Biochemist: Which surface of thioredoxin does this minibinder cover?

The target sequence: MAIEATPANFDEQLGGPMTLVDFWADWCGPCKIMAPVLEQLEQEFGDRIKFVQFDVEQSETIPQRYKVMSIPSLVLFKDGVAKEKVTGIYPKEKLAHYLNRKLAEEK

The starting binder: QEYDFDIEKEGNRLRIGIYPVDKPEEYFEPIYFLVPKKSQILEFLEEYKDDDDPNSPAYILREAMKSEEFQKELDEALQ

This is the structural model for those sequences.
């Protein structure tokens, strides 16, 4: 159950220790391929990582702030700071291993 | 490898379709850029220059950019 961010509340969504933001649009076929993958990841990681989705049609400035040039793109935030950006389609297992590695980097 | 391609500027976005000519099972999903400028495409390619996954958007686009015909169509679409 990803949170649907708006331009007005976007910064508030980054308040936790780790947040994954999905930049998407209705007209983006590949974004629709990633949606069920991200839903499954939220079921597995949602107690440790906050899952947020952002429709890029709402704002030109928020995607540019994080250098999101193409979609789908995922931006991983740690303590409100953008740390990494992943673009394109990936299987659930590959992203799960990535998220486990990022969580382990917390000690 | 020979590609057909379809490049469309749609409002404030750019859609790039790249299709292997003789390998229909290797169809790639279209790549969508949020700003229809060549500088954005070049910056994207630089950011992901080490992505050697043949199914990634960065790899596919980098291969297409080797084609003179692709670059010409890209420049025309962006005018």
């Amino acid at each position: 159950m990803a949170i649907e961010a708006t331009p007005a509340n976007f910064d508030e969504q980054l308040g936790g220790p780790m947040t994954l933001v999905d930049f998407w649009a209705d007209w983006c076929g590949p974004c629709k391929i990633m949606a069920p993958v991200l839903e499954q990841l939220e079921q597995e990681f949602g107690d440790r990582i906050k899952f947020v989705q952002f429709d890029v049609e709402q704002s030109e400035t928020i995607p540019q702030r994080y250098k999101v040039m193409s979609i789908p793109s995922l931006v991983l935030f740690k303590d409100g700071v953008a740390k990494e950006k992943v673009t394109g389609i990936y299987p659930k297992e590959k992203l799960a291993h990535y998220l486990n590695r990022k969580l382990a980097e917390e000690k | 490898q020979e590609y057909d391609f379809d490049i469309e500027k749609e409002g404030n976005r750019l859609r790039i379709g790249i299709y292997p000519v003789d390998k229909p099972e290797e169809y790639f999903e279209p790549i969508y850029f949020l700003v229809p400028k060549k500088s954005q495409i070049l910056e994207f390619l630089e950011e992901y220059k080490d992505d050697d996954d043949p199914n990634s958007p960065a790899y596919i686009l980098r291969e297409a950019m080797k084609s003179e015909e692709f670059q010409k169509e890209l420049d025309e679409a962006l005018q």

Structural biologist: Mostly loops: the target's Trp27 and Cys28 with neighboring Pro30, the stretch from Lys67 to Ile71, and the strand and loop from Lys85 to Ile89. All structures and binding effects here are predictions and may be mistaken.

Biochemist: Taking changes to the binder in turn, what does Glu47Leu do? Glu47 forms a salt bridge with the target's Lys85.

Structural biologist: Computed binding goes down, and no reliable pose emerges. Leucine cannot pair with lysine's charge, which probably matters.

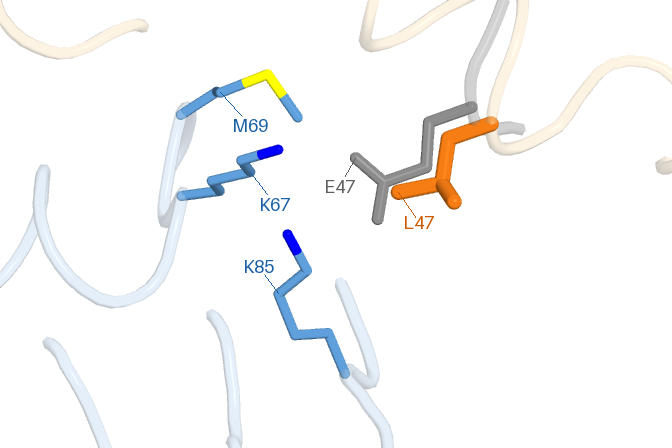
Glu47Leu near target Lys67, Met69 and Lys85, with the old side chain gray, the new one orange and target residues blue. Each close-up shows one of several predicted models, with close polar atoms joined by dashes; some don't hold up in repeat predictions, and the text doesn't count them.

Biochemist: And Lys9Arg/Ile31Leu/Tyr32His? Only Tyr32 has steady contacts, lying against target Trp27, Cys28 and Pro30 and hydrogen-bonding, backbone to backbone, with target Ile71.

Structural biologist: Computed binding goes down sharply, again without a dependable pose. Losing tyrosine's larger ring is a plausible cause, but no change is isolated.

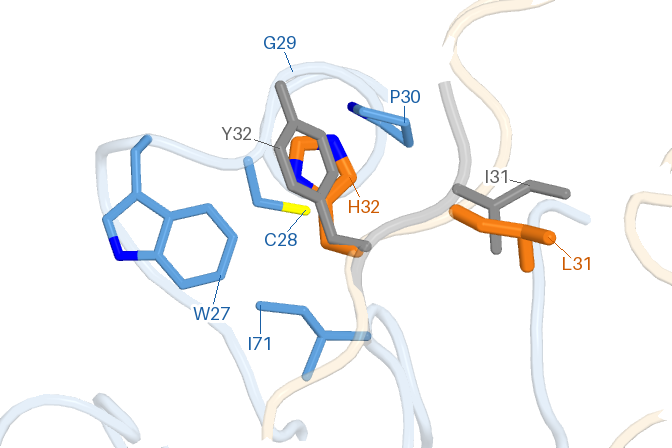
Tyr32His and Ile31Leu beside target Trp27, Cys28, Pro30 and Ile71.

Biochemist: What about Glu29Ser? This strand residue touches the target's Pro30, Ile33 and Ile89.

Structural biologist: Computed binding holds about level. Serine reaches only target Pro30, so glutamate's other contacts seem to add little.

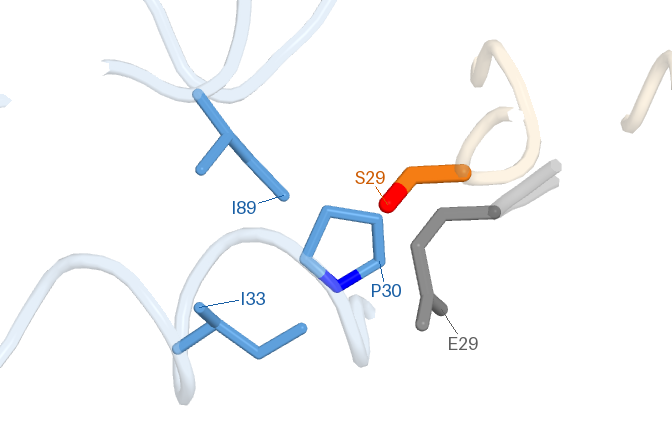
Glu29Ser with target Pro30, Ile33 and Ile89.

Biochemist: Suppose the same glutamate changes in Glu29Gln/Pro36Ala/Glu69Lys, where the other two have no steady target contact?

Structural biologist: Computed binding goes up, making this the working design. Gln29 touches target Pro30 and Ile33, and the binder's Leu34 and Val35 gain contact with target Met69. A neutral amide may suit that nonpolar patch, though any of the three could be responsible.

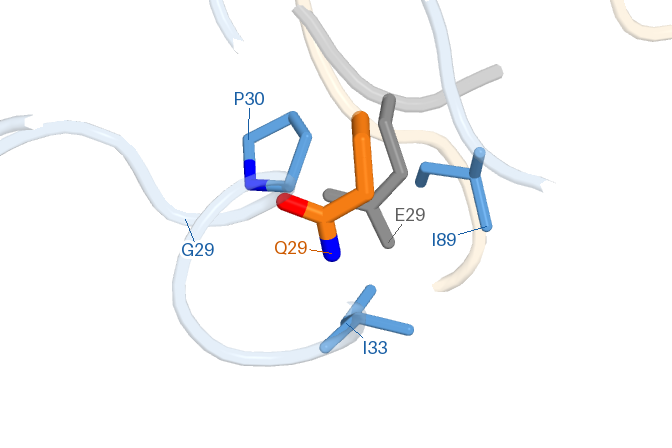
Glu29Gln near target Pro30, Ile33 and Ile89.

Biochemist: How does Tyr48Leu fare? The tyrosine, in the first helix, rests against target Thr87.

Structural biologist: Down goes computed binding. Leucine makes no lasting target contact, perhaps lacking the ring's reach.

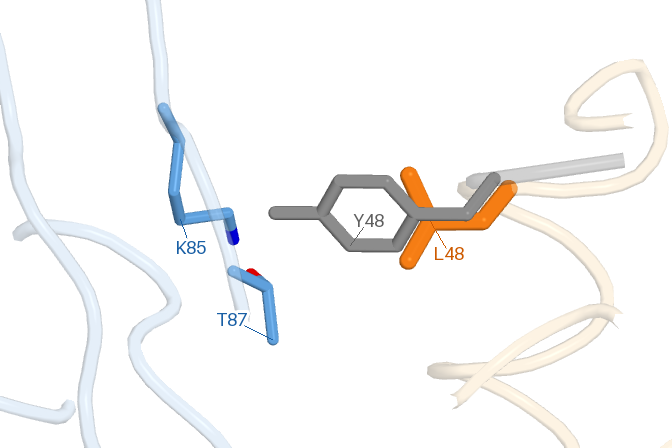
Tyr48Leu beside target Lys85 and Thr87.

Biochemist: And Leu34Val/Val35Ile? Both loop residues touch target Met69, and Leu34 also meets target Trp27, Val56, Pro63 and Ile71.

Structural biologist: This variant sends computed binding down. Val34 keeps its backbone hydrogen bond to target Met69 but loses Trp27 and Ile71, while Ile35 meets target Glu60 and Gln64 instead. Valine may be too short, though either change could be the cause.

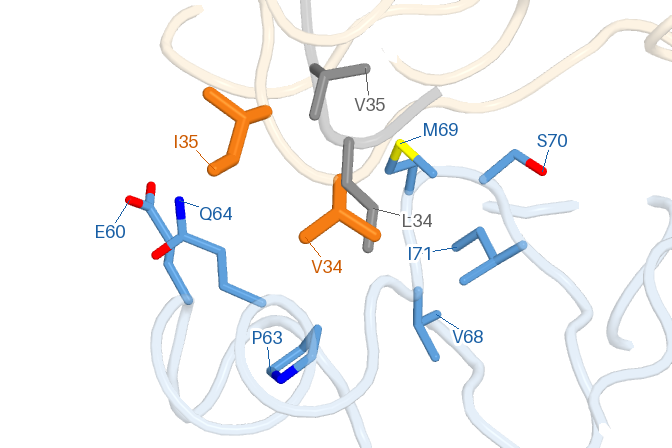
Leu34Val/Val35Ile near target Glu60, Pro63, Gln64, Met69 and Ile71.

Biochemist: What of Arg13Gln? The arginine lies against target Trp27 and forms a salt bridge with target Glu57.

Structural biologist: Computed binding goes down a long way. Glutamine still touches the tryptophan, so the missing charge pair is the likely reason.

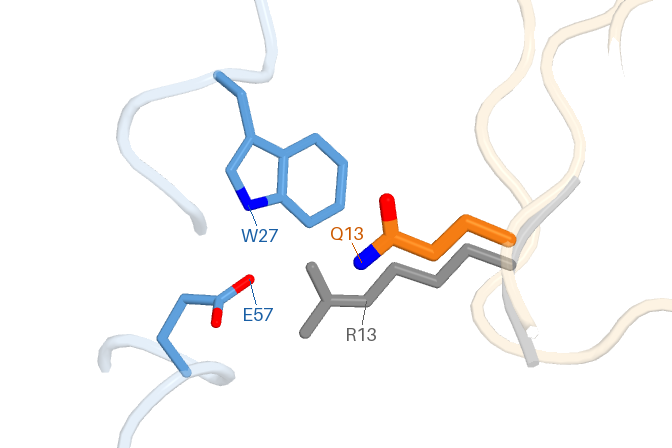
Arg13Gln with target Trp27 and Glu57.

Biochemist: And Pro30Ile? The binder's Pro30, in its third strand, only grazes the target's own Pro30.

Structural biologist: Computed binding goes up, and the working design takes this change. Isoleucine sits against the target's proline, while the binder's Gln29 moves to target Gly88 and hydrogen-bonds to the backbone of target Ile89. A branched, nonpolar side chain probably suits both the strand and this patch.

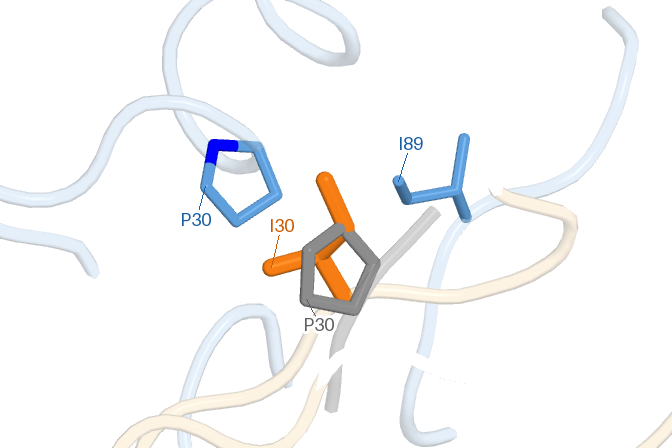
Pro30Ile near target Pro30 and Ile89, with the old binder laid onto the new pose.

Biochemist: What happens with Ile60Lys, in the second helix, where isoleucine has no steady target contact?

Structural biologist: Computed binding goes down steeply. Lysine makes no steady contact either, but the binder's Glu47 loses a salt bridge to target Lys67. The charge may disturb the binder's own packing.

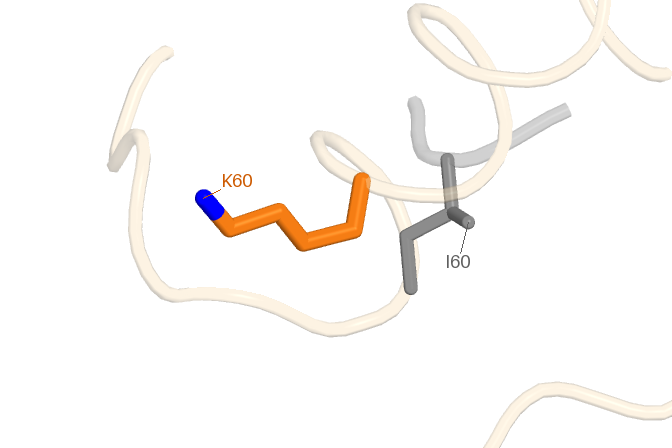
Ile60Lys, with no target residue close enough to draw.

Biochemist: And Gln29Glu/Tyr32His? Gln29 holds target Gly88 and Ile89, while Tyr32 covers target Trp27, Cys28 and Pro30.

Structural biologist: The variant takes computed binding far down. His32 keeps the tyrosine's partners, but Glu29 loses the hydrogen bond to target Ile89. Glutamate's side chain cannot donate one, which may explain it, though histidine could contribute.

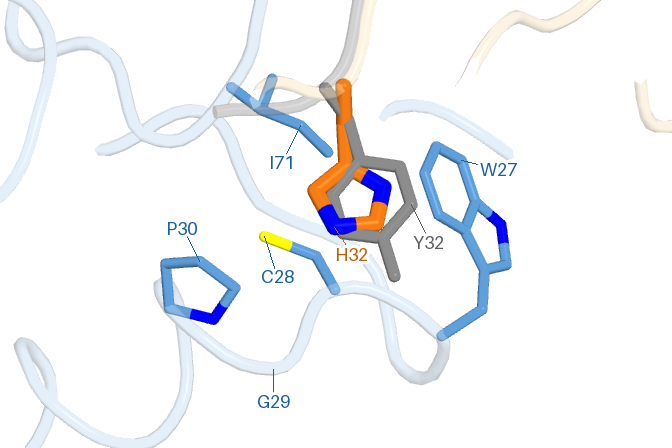
Tyr32His against target Trp27, Cys28, Pro30 and Ile71.

Biochemist: What about Val35Ile alone? In the working design, Val35 now lacks a steady target contact.

Structural biologist: Computed binding goes down markedly. Isoleucine gains no partner, and the binder's Gln40 and Glu47 lose, respectively, contact with target Met69 and the bridge to target Lys67. The contacts don't explain why one extra carbon does this.

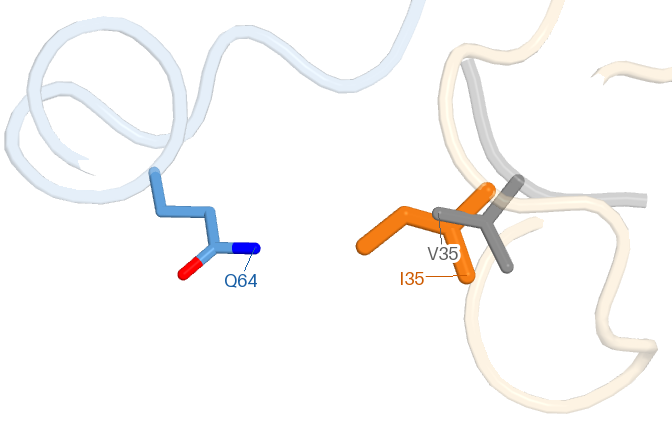
Val35Ile near target Gln64.

Biochemist: And Phe44Val? That ring extends from the first helix onto target Met69 and Thr87.

Structural biologist: Computed binding goes down heavily. Valine just brushes target Ser70 and Thr87, and the binder's Glu47 loses target Lys67 and Met69. The ring's bulk probably seats this helix.

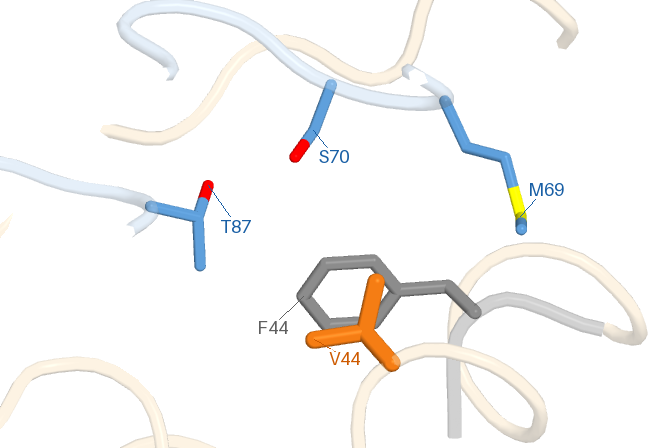
Phe44Val with target Met69, Ser70 and Thr87.

Biochemist: What if Gln29Glu/Ile30Pro restores two starting residues? Gln29 meets target Gly88 and Ile89, and Ile30 meets target Pro30.

Structural biologist: Computed binding goes far down. The pose shifts: Glu29 returns to its original partners, the binder's Arg13 leaves target Trp27, and its Glu10 approaches the like-charged target Glu57. The glutamine and isoleucine pair appears to help position the binder.

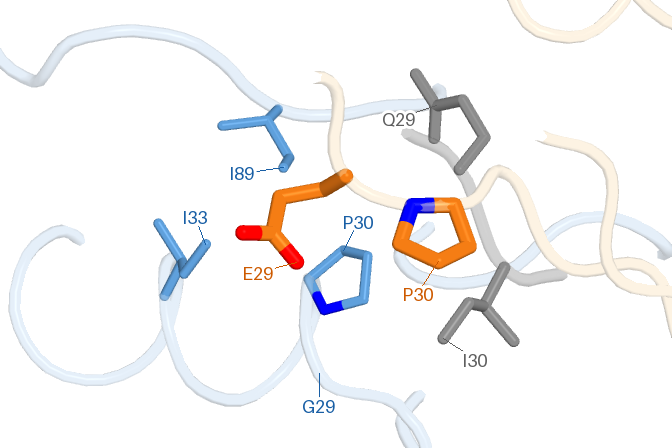
Gln29Glu/Ile30Pro near target Pro30, Ile33 and Ile89, with the old binder laid onto the new pose.

Biochemist: And Ile31Thr/Phe33Tyr/Leu34Ala? Ile31 skims the target, Phe33 touches target Ser70, and Leu34 contacts target Trp27, Met69 and Ile71.

Structural biologist: Computed binding goes down drastically, leaving no trustworthy pose. All three changes reduce hydrophobicity, a possible reason, but their effects can't be separated.

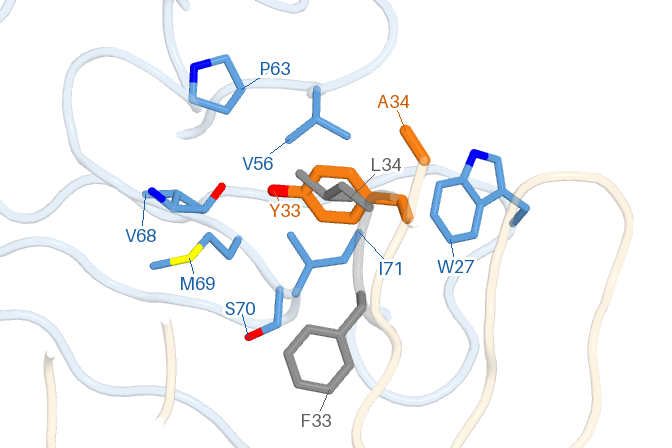
Phe33Tyr and Leu34Ala near target Trp27, Met69, Ser70 and Ile71, with the variant laid onto the earlier pose.

Biochemist: What about Lys49Glu/Glu63Lys? Neither residue steadily touches the target.

Structural biologist: Computed binding goes up, so both enter the working design. The new residues make no steady contacts either, leaving the gain unexplained. Redistributed charge might help indirectly.

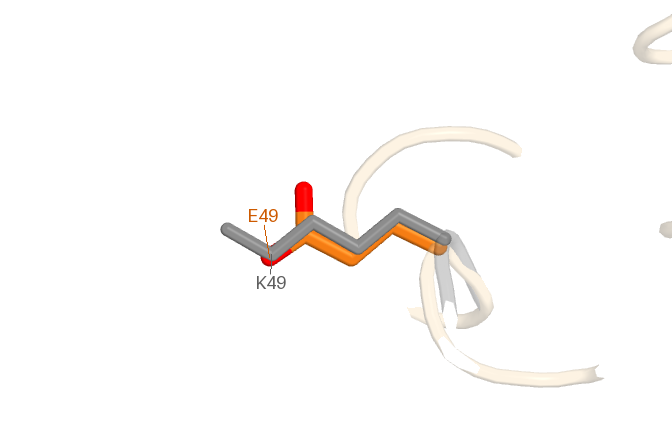
Lys49Glu, with no target residue close enough to draw.

Biochemist: And Leu34Val/Pro57Asn? Leu34 retains those same partners, and Pro57, in the second helix, lies against target Thr87 and Gly88.

Structural biologist: Computed binding goes down substantially. Asn57 hydrogen-bonds to target Ser70 and Thr87, but Val34 loses target Trp27, and the binder's Gln29 loses target Gly88 and Ile89. The new bonds apparently cannot offset those losses.

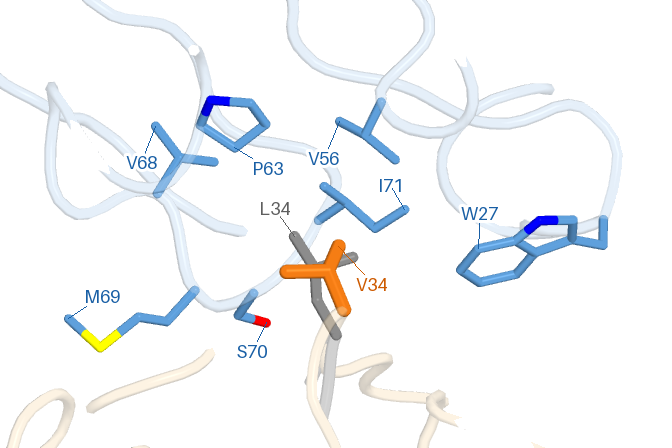
Leu34Val near target Trp27, Val56, Met69 and Ile71.

Biochemist: How about Tyr48His? The tyrosine now touches target Lys85 and hydrogen-bonds to target Thr87.

Structural biologist: Computed binding is essentially unchanged, and tyrosine stays. Histidine only brushes both residues, so the hydrogen bond seems dispensable. Given leucine's result, a flat ring with some polarity may be what counts.

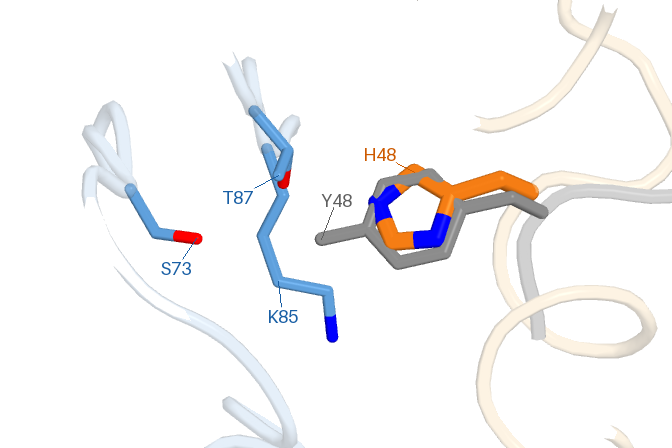
Tyr48His beside target Ser73, Lys85 and Thr87.

Biochemist: And Ile60Lys in this working design, with Ile60 still lacking a steady target contact?

Structural biologist: Again computed binding goes down sharply. Lysine finds no partner, and the binder's Glu47 loses target Lys67 and Met69, consistent with an indirect effect through the fold.

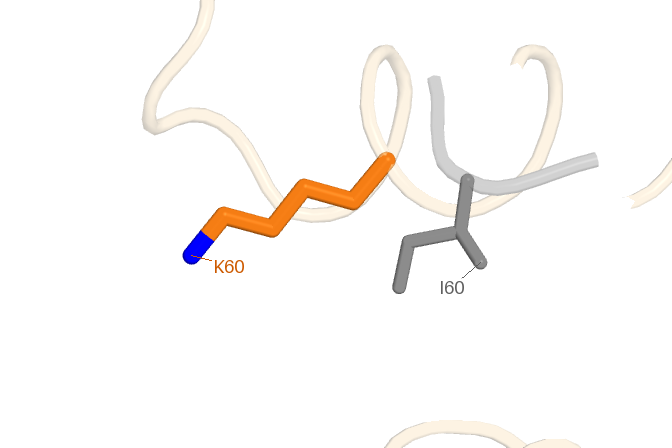
Ile60Lys, with the old binder laid onto the new pose and no target residue close enough to draw.

Biochemist: What does Asn55Met/Pro57Asp do? Asn55 grazes target Tyr90 and Lys94, while Pro57 meets target Thr87 and Gly88.

Structural biologist: It drives computed binding far down. Met55 lies against target Tyr90, Pro91 and Lys94, and Asp57 hydrogen-bonds to target Gly88's backbone. Yet the binder's Gln29 loses its hold, as in the other variant replacing Pro57. Proline may preserve that arrangement, though neither variant isolates it.

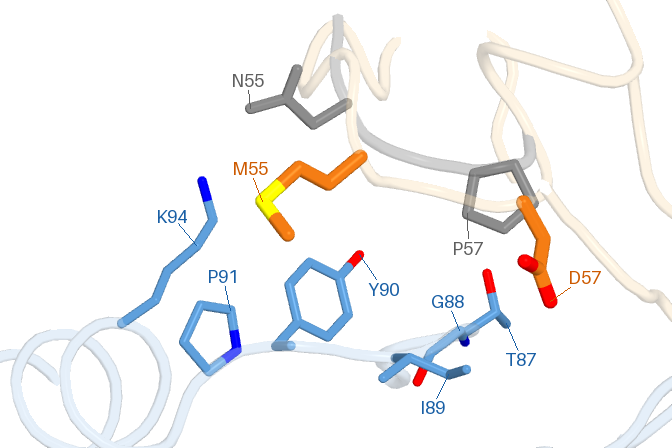
Asn55Met/Pro57Asp near target Thr87, Gly88, Tyr90, Pro91 and Lys94.

Biochemist: Which design comes out best overall?

Structural biologist: The one carrying Glu29Gln/Pro30Ile/Pro36Ala/Lys49Glu/Glu63Lys/Glu69Lys. Its computed binding is far above the start's, and its interface is confidently predicted.

Its sequence: QEYDFDIEKEGNRLRIGIYPVDKPEEYFQIIYFLVAKKSQILEFLEEYEDDDDPNSPAYILRKAMKSEKFQKELDEALQ

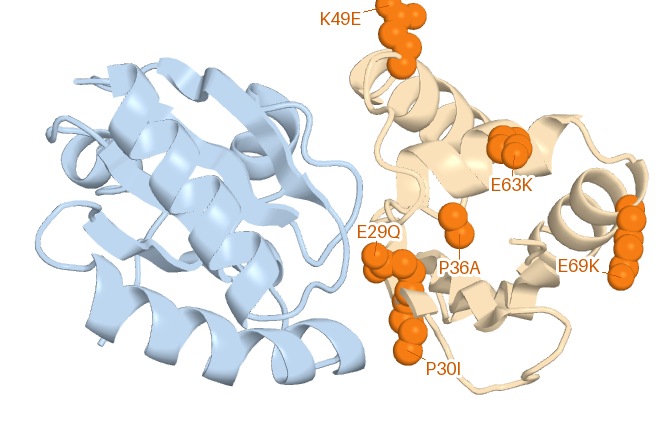
The final complex, target pale blue and binder pale orange, with side chains that differ from the start as orange spheres.

Biochemist: So what does this target want from a binder?

Structural biologist: The predictions favor backbone hydrogen bonds from the binder's Tyr32 and Leu34 to target Ile71 and Met69, with their large side chains against target Trp27. They favor branched, nonpolar Ile30 against target Pro30, and Gln29's amide beside target Ile89. The binder's first helix needs bulk at Phe44, over target Met69, and a ring at position 48, near target Thr87. Charges should be complementary: Arg13 for target Glu57, and Glu47 for target Lys67 and Lys85.

They disfavor removing those charges, shrinking Phe44 and, less certainly, shortening Leu34 or replacing Tyr32 or Pro57. Even without steady target contacts, the binder's Val35 is best not enlarged, and its Ile60 is best kept nonpolar.